The target was the head-to-tail stopper of Laroyevirus: MIRVDFDVISSMVGPDIPPQRLPHAPRVGDEIELAASGDVFTVKTVTWMLPETIHDEAWVMVRLI

The starting antibody Fv, numbered sequentially along each chain, was: VH: QVQLQESGPGLVKPSETLSLTCTVSGGSIDAGSSKSTWIRQSPGKGLEWIGHIFRSGLTEYNPSLKSRLTISIDTSKTQFSLKLSSVTAADTAIYYCVRKNPEENIYIWGQGTMVTVSS VL: DIQMTQSPSSLSASVGDRVTITCQASQDIDNNLNWYQQKPGKAPKLLIYDASKLLTGVPSRFSGSGSGTDFTFTISSLQPEDIATYFCQHLDDVSWAFGGGTKVEIK

Predicted starting complex, target first:
């Protein structure tokens, strides 16, 4: 499982999406639907965050539009 | 109801470091995306985005300030901070902290704090 | 970096007048353009987001329109409490880009 953090950048008004643990990182162009609201976002960027040491886990920042 | 309060010295000498803290009350600093932002306002440049920090510690900075800028977060104290080194008169401004309210999905601003850089 | 050019820098109008403020982006920003009101000594307050959507609780005399590069903010009937500086703003991927502001005064 990989930690994925989200940043919604298409609007000044919109949900904060909590971090998720996913089987793999989303890809640019994927659609993300929120179950609670039915809101759909498109993945604009996927940024891998590499830790300073091999003993720490990499994680992903996903920007949504 | 989430509230933001800026604190720090109102007067800073040239070449020294400007240091401000934003205290968040009525909410958590580590919920959702938790993007915590600094913006300043001066007569010379108007409103200017300084940078932000996520609850993860990831920072993104205005390129014009990046070399002098550190934003940090302390989730145990529900605080995030700004340090701007080697200040000049051009850094005189009202400094605001800004965060999204997760219940209303809108950004909430602190009241602002005036910082003057002067001998 | 996207630049926001706002005009006019100031205006004076009478109570009841229609007030129009414009904002121009240096490149196409679709509808990602917001309008703020700032009263003296206060932080900016969001009124309109996504070019034309009114935030809850904002009086209906405020409106916004436009897409692409040209945007308009309108007060249909100026009230004394509308004395403020108004700003346009765009969220440029990660950063915030602001217009220079328009100071609105009553004649």
């Amino acid at each position: 499982m990989i930690r994925v953090d989200f940043d919604v950048i298409s609007s000044m008004v919109g949900p904060d999406i909590p971090p998720q643990r996913l089987p793999h990182a989303p890809r640019v162009g994927d659609e993300i639907e929120l179950a609670a609201s039915g809101d759909v976002f498109t993945v604009k960027t996927v940024t891998w965050m590499l830790p300073e040491t091999i003993h720490d886990e990499a994680w992903v920042m996903v920007r949504l539009i | 109801q989430v509230q933001l309060q800026e604190s720090g010295p109102g007067l800073v000498k040239p070449s020294e470091t400007l240091s401000l803290t934003c205290t968040v009350s009525g909410g958590s600093i580590d919920a959702g995306s938790s993007k915590s932002t600094w913006i300043r306002q001066s007569p010379g440049k108007g409103l200017e985005w300084i940078g932000h920090i996520f609850r993860s510690g990831l920072t993104e900075y205005n390129p014009s300030l990046k070399s002098r800028l550190t934003i940090s977060i302390d989730t145990s104290k529900t605080q995030f901070s700004l340090k701007l080194s080697s200040v000049t008169a051009a850094d005189t401004a009202i400094y605001y902290c800004v965060r999204k309210n997760p219940e209303e999905n809108i950004y909430i601003w602190g009241q602002g704090t005036m910082v003057t850089v002067s001998s | 970096d996207i630049q926001m050019t706002q005009s006019p820098s100031s205006l004076s109008a009478s109570v009841g007048d229609r007030v129009t403020i414009t904002c121009q982006a240096s490149q196409d920003i679709d509808n990602n353009l917001n309008w703020y009101q700032q009263k003296p000594g206060k932080a900016p307050k969001l009124l309109i987001y996504d070019a034309s959507k009114l935030l809850t609780g904002v009086p209906s005399r405020f409106s916004g329109s436009g897409s692409g590069t040209d945007f308009t903010f309108t007060i249909s009937s100026l009230q004394p409490e509308d004395i403020a500086t108004y700003f346009c703003q765009h969220l440029d991927d990660v950063s915030w880009a602001f217009g220079g502001g328009t100071k609105v005064e009553i004649k």

Every structure and binding outcome described here was predicted by computation rather than measured.

## Round 1: Both chains

The first swaps were heavy-chain K35R/P102Y/N105E and light-chain N34F. Heavy-chain K35 had formed a salt bridge with target D7, P102 had grazed target D16, and N105 had hydrogen-bonded to target G14, backbone to backbone. Light-chain N34 had rested against target M12.

With these swaps, predicted binding appeared enhanced, and the variant became the parent. R35 and E105 preserved the old bonds, while E105 also reached target P15, Y102 covered target D16 and P18, and F34 met target S11 and M12. The larger side chains probably buried more of the target's loop, although none could be credited individually.

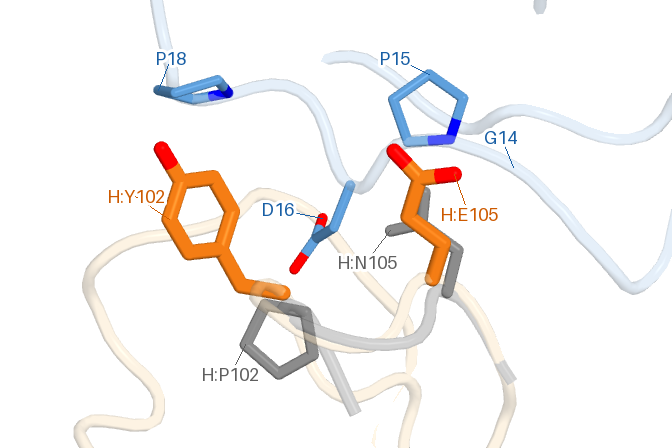
Heavy-chain N105E/P102Y beside target G14, P15, D16 and P18, with old side chains gray, new ones orange and target residues blue. Only one of the repeated predictions is pictured each time, with dashes for its possible hydrogen bonds; the text follows the consensus of the predictions, so the two can differ.

## Round 2: Charges and rings

Heavy-chain R35F/K100T accompanied light-chain F34W/D50E. Respectively, the old residues had engaged target D7, the G14 backbone and D16, S11 and M12, and S11.

Swapping these in gave a far weaker predicted binder, with no reliable pose. Phenylalanine cannot form a salt bridge with target D7, one plausible cause.

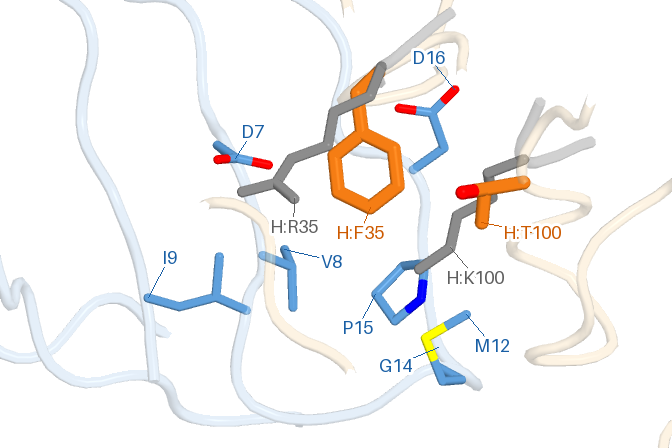
Heavy-chain K100T/R35F on the parent's pose, near target D7, G14 and D16.

## Round 3: Heavy-chain 33 and 106

In heavy-chain S33N/I106V, the serine had hydrogen-bonded to target F6, D16 and I17, and the isoleucine had touched target V13.

This form was predicted to grip more tightly and became the parent. N33 kept the bonds to target F6 and D16 and lay against D5, while V106 still met target V13. The longer amide may have fitted the strand's edge better, although heavy-chain R55 lost its salt bridge to target D5.

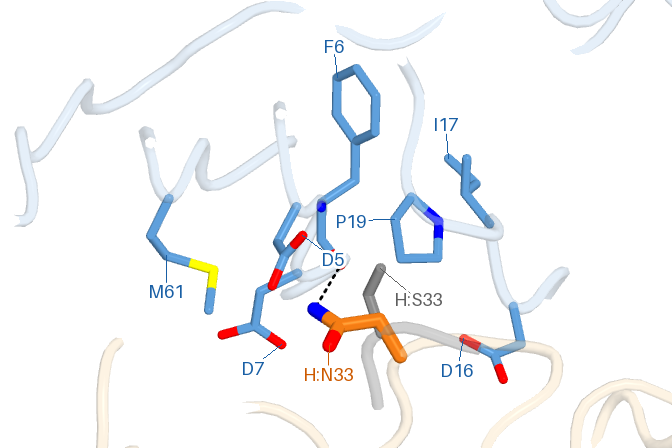
Heavy-chain S33N near target D5, F6, D16 and I17.

## Round 4: CDR-H1

Heavy-chain N33S/R35K restored the starting residues. N33 had contacted target D5, F6 and D16, and R35 had paired with target D7.

The variant's predicted binding fell far below the parent's. K35 retained the salt bridge, but S33 held only target D16, and heavy-chain S34 lost its bond to that residue. Charge alone thus seemed insufficient to seat this loop.

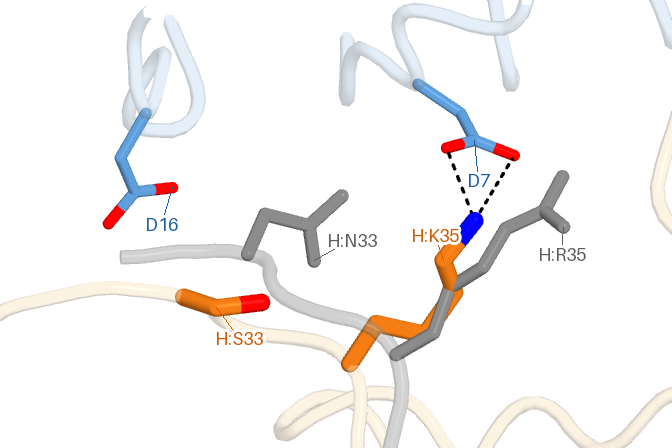
Heavy-chain N33S/R35K near target D7 and D16, with the parent laid onto the new pose.

## Round 5: Aromatic and light-chain positions

Heavy-chain F54Y/Y107V joined light-chain D50T/V94I. F54 had lain against target D7 and M61, and Y107 against target M12. D50 had hydrogen-bonded to target S11, while V94 had brushed target R63.

The predicted result was a large loss. Y54 added a hydrogen bond to target D7 and V107 still touched target M12, but T50 and I94 made no lasting contact. Losing the bond to target S11 may have contributed.

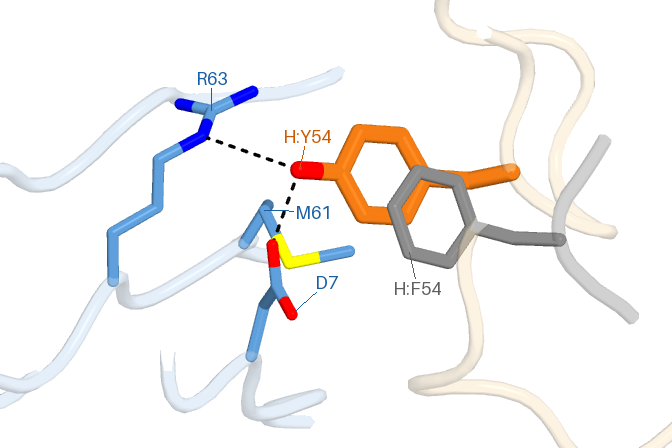
Heavy-chain F54Y beside target D7, M61 and R63.

## Round 6: Around target D7

Heavy-chain R35S/F54R/K100T came with light-chain F34N. Heavy-chain R35 and F54 had met target D7, K100 the target G14 backbone, and light-chain F34 target S11 and M12.

In their presence, predicted binding appeared greatly diminished, and no dependable pose emerged. Arginine at heavy-chain 54 apparently could not compensate for the side chains removed.

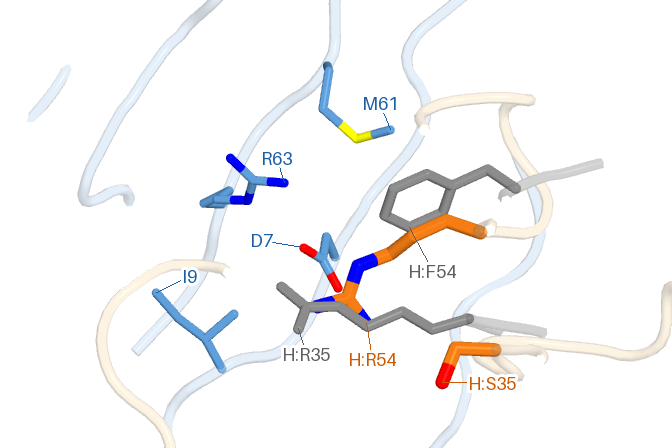
Heavy-chain F54R/R35S on the parent's pose, near target D7, M61 and R63.

## Round 7: Tryptophans

Heavy-chain N33W/F54W/E104Q was combined with light-chain D50T. Respectively, the old residues had contacted target D5, F6 and D16; D7 and M61; G14, faintly; and S11.

The swaps left a much weaker predicted binder. W54 hydrogen-bonded to target D7, but W33 merely grazed target F6, and Q104 and T50 had no stable partners. Bulk seemed a poor substitute for the lost polar bonds.

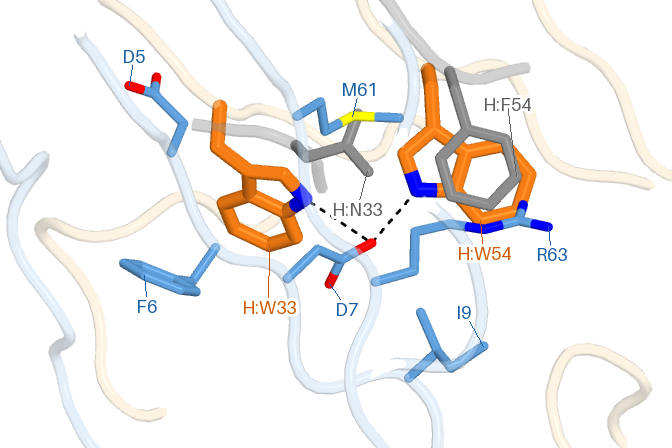
Heavy-chain N33W/F54W near target D5, F6, D7 and M61, with the parent laid onto the new pose.

## Round 8: The periphery

Heavy-chain A31K/E104T accompanied light-chain S95G. A31 had skimmed target P18 and P19, E104 had skimmed target G14, and S95 had no steady partner.

This form was expected to hold the target more tightly and became the parent. K31 only brushed target P18, and T104 and G95 made no lasting contact. Elsewhere, heavy-chain L58 met target W59 and heavy-chain Y102 met target D16. The effect was perhaps indirect, since the swapped residues' contacts did not explain it.

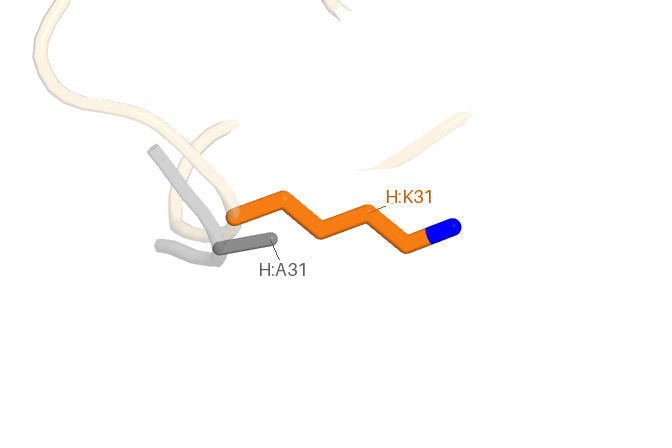
Heavy-chain A31K, with no target residue close enough to draw.

## Round 9: CDR-H1 and CDR-H3

Before heavy-chain N33S/K100R/E105L, N33 had contacted target D5, F6 and D16. K100 and E105 had both hydrogen-bonded to the target G14 backbone.

The variant was predicted to underperform the parent badly. S33 bonded to target F6 and I17, R100 shifted to the target M12 backbone, and L105 scarcely touched the target. Releasing target G14 probably loosened CDR-H3.

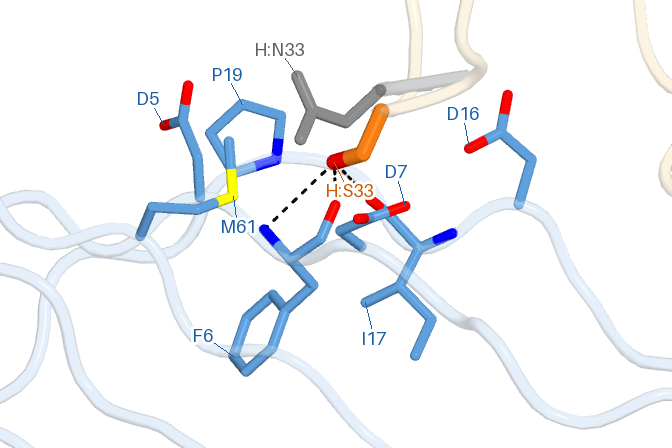
Heavy-chain N33S near target D5, F6, D16 and I17.

## Round 10: CDR-H1 and CDR-L2

Heavy-chain K31Q/S34K joined light-chain D50R/L55K. S34 and D50 had hydrogen-bonded to target D16 and S11, while K31 and L55 had grazed target P18 and V13.

The computed verdict was a large loss, without a credible pose. Long cationic side chains may not have fitted where short polar ones had bonded.

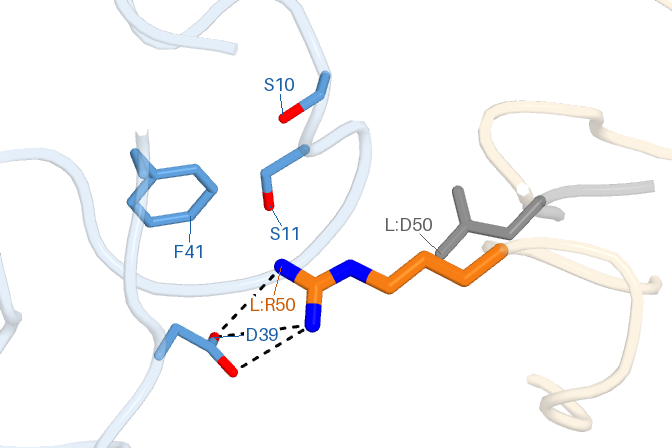
Light-chain D50R near target S10, S11, D39 and F41.

## Round 11: Packing positions

The swaps were heavy-chain S34L/S56T and light-chain F34L/Y49N. Heavy-chain S34 and S56 had contacted target D16 and W59, and the light-chain rings had covered target S11, M12 and V13.

Predicted binding appeared sharply reduced, and the pose was uncertain. Removing both rings possibly left the target's hydrophobic loop residues poorly covered.

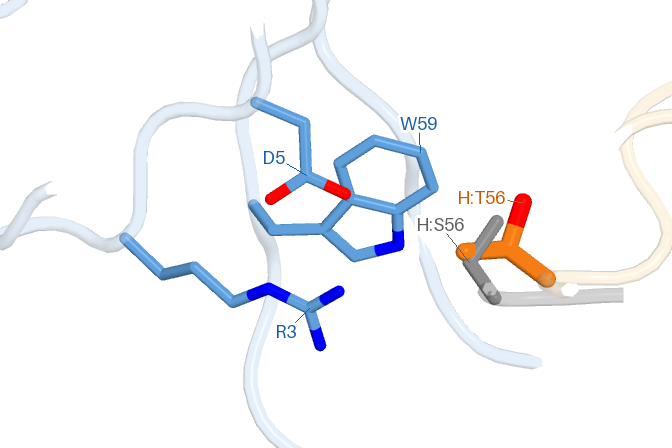
Heavy-chain S56T near target R3, D5 and W59.

## Round 12: Along the target loop

Heavy-chain G32P/Y107W came with light-chain F34I/L55F. G32 had skimmed target D16 through P19, Y107 and F34 had flanked target M12, and L55 had brushed target V13.

Swapping them in produced a far weaker modelled binder with no reliable placement. Proline may have distorted CDR-H1, or the reshaped pocket may no longer have suited target M12.

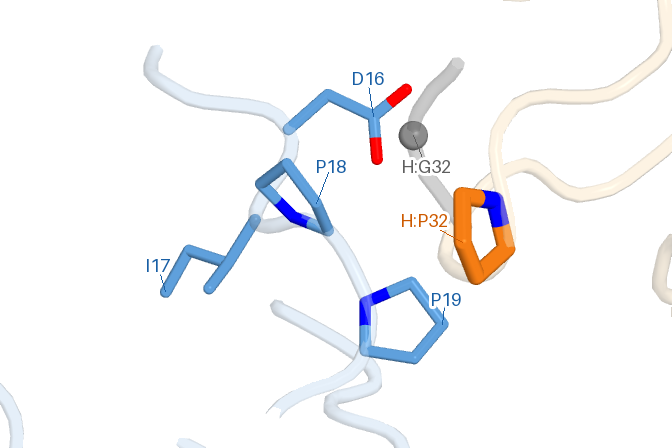
Heavy-chain G32P on the parent's pose, beside target D16 through P19.

## Round 13: Two basic residues

Heavy-chain R35K/K100T altered the partners of target D7 and the target G14 backbone.

This form was predicted to grip much less tightly. K35 kept the salt bridge, T100 lay against target V13, and heavy-chain N33 and S34 lost their bonds to target D16. As in round 4, lysine at 35 coincided with a looser CDR-H1, though threonine's short reach could also have been responsible.

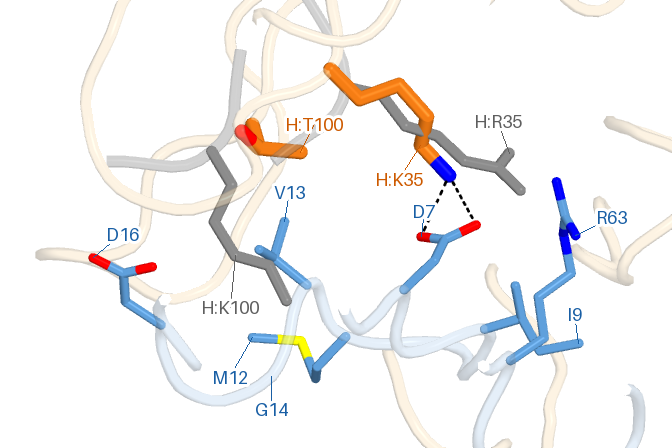
Heavy-chain K100T/R35K near target D7, V13, G14 and D16.

## Round 14: Tyrosine exchanges

Heavy-chain Y102R/Y107I accompanied light-chain D50E/D93Y. Y102 had covered target D16 and P18, and Y107 target M12. D50 had bonded to target S11, and D93 had formed a salt bridge with target K44.

Predicted binding trailed the parent's by a wide margin. R102 missed target P18, E50 lost target S11, and Y93 touched target K44 without pairing charges. These losses presumably outweighed a new backbone bond between I107 and target M12.

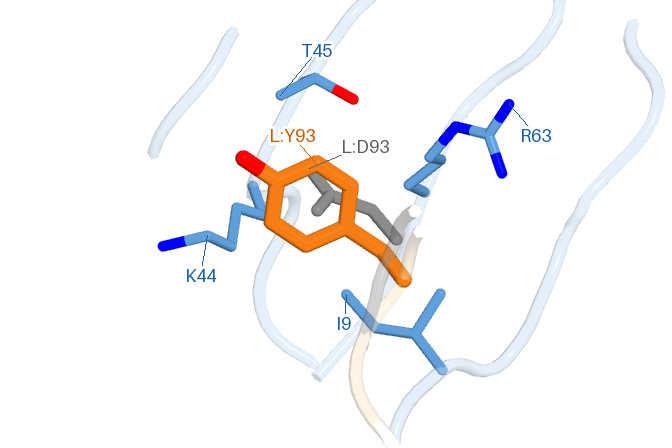
Light-chain D93Y beside target I9, K44 and R63.

## Round 15: The third loops

Heavy-chain E105V was paired with light-chain Q89K. E105 had contacted target G14 and P15, and Q89 had lined the pocket for target M12.

The prediction was a large loss. V105 kept the backbone bond to target G14, but neither K89 nor light-chain L91 held target M12. A charge beside that nonpolar side chain was a likely cause.

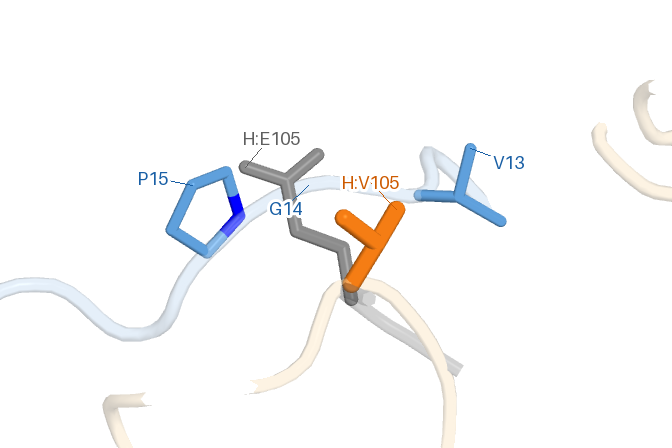
Heavy-chain E105V beside target V13, G14 and P15.

## Round 16: Facing the target strand

Heavy-chain N33F/R35D/F54Y joined light-chain F34L. The old heavy-chain residues had gathered around target D5 through D7, and light-chain F34 had met target S11 and M12.

With these swaps, predicted binding appeared far poorer, and no pose was trustworthy. D35 would probably have repelled target D7.

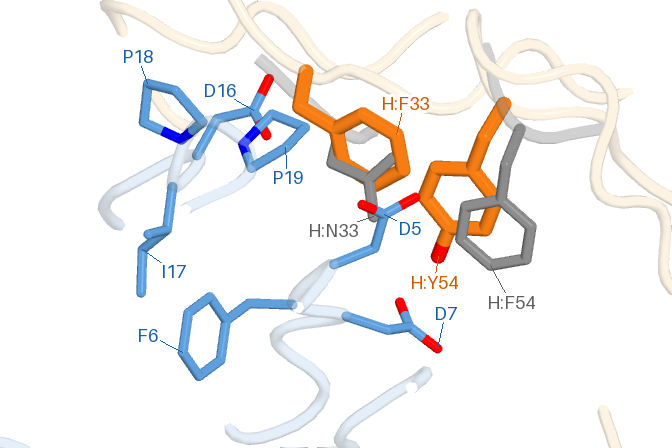
Heavy-chain N33F/F54Y on the parent's pose, near target D5, F6, D7 and D16.

## Round 17: Near the target prolines

Heavy-chain G32F/F54L/R55S came with light-chain L55Q. G32 had skimmed target D16 through P19, F54 had met target D7 and M61, and R55 target P19. Light-chain L55 had grazed target V13.

The swaps yielded a much weaker predicted binder whose pose was unresolved. As with proline, there may have been little room for anything beyond glycine at heavy-chain 32.

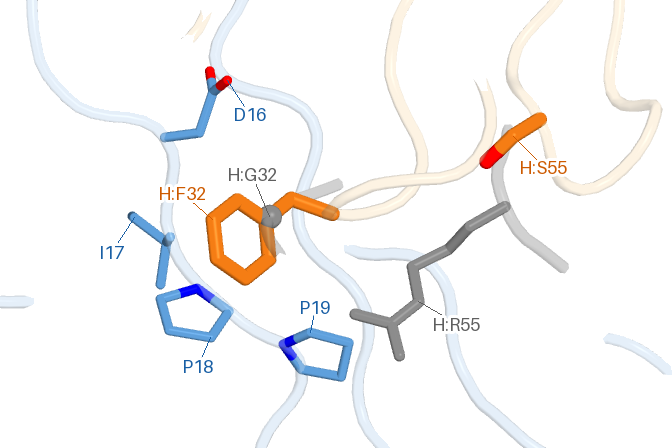
Heavy-chain G32F/R55S beside target D16 through P19.

## What the predictions favored

The best design came from round 8 and carried heavy-chain A31K/S33N/K35R/P102Y/E104T/N105E/I106V and light-chain N34F/S95G. Its modelled interface was confident, and its predicted binding far exceeded that of the start.

Its sequence was: VH: QVQLQESGPGLVKPSETLSLTCTVSGGSIDKGNSRSTWIRQSPGKGLEWIGHIFRSGLTEYNPSLKSRLTISIDTSKTQFSLKLSSVTAADTAIYYCVRKNYETEVYIWGQGTMVTVSS VL: DIQMTQSPSSLSASVGDRVTITCQASQDIDNNLFWYQQKPGKAPKLLIYDASKLLTGVPSRFSGSGSGTDFTFTISSLQPEDIATYFCQHLDDVGWAFGGGTKVEIK

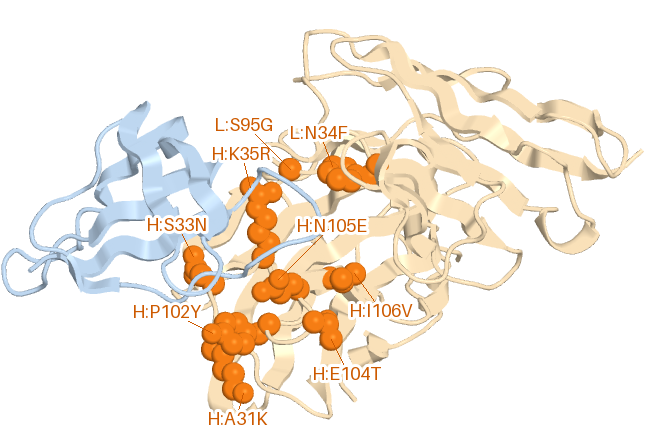
The final complex, with the target pale blue, the binder pale orange and side chains changed from the start as orange spheres.

Because swaps always came in groups, preferences at single positions remained inferences. The predictions favored an uncharged, largely aromatic pocket around target M12, built from heavy-chain Y107 and light-chain F34, Q89, L91 and W96. Along the same target loop, they favored light-chain D50 bonding to S11, heavy-chain K100 and the backbone of residue 105 holding G14, and a heavy-chain Y102 ring over D16 and P18.

On the target's strands, the preferred arrangement placed heavy-chain N33 against D5 and F6, arginine at heavy-chain 35 opposite D7, and heavy-chain F54 and L58 over M61, M49 and W59. Acidic heavy-chain E60 and light-chain D93 complemented target R63 and K44. The predictions argued against bulk at heavy-chain 32 to 34, charge in the pocket for target M12, and any replacement tried for heavy-chain R35 or K100 or light-chain D50, even a conservative one.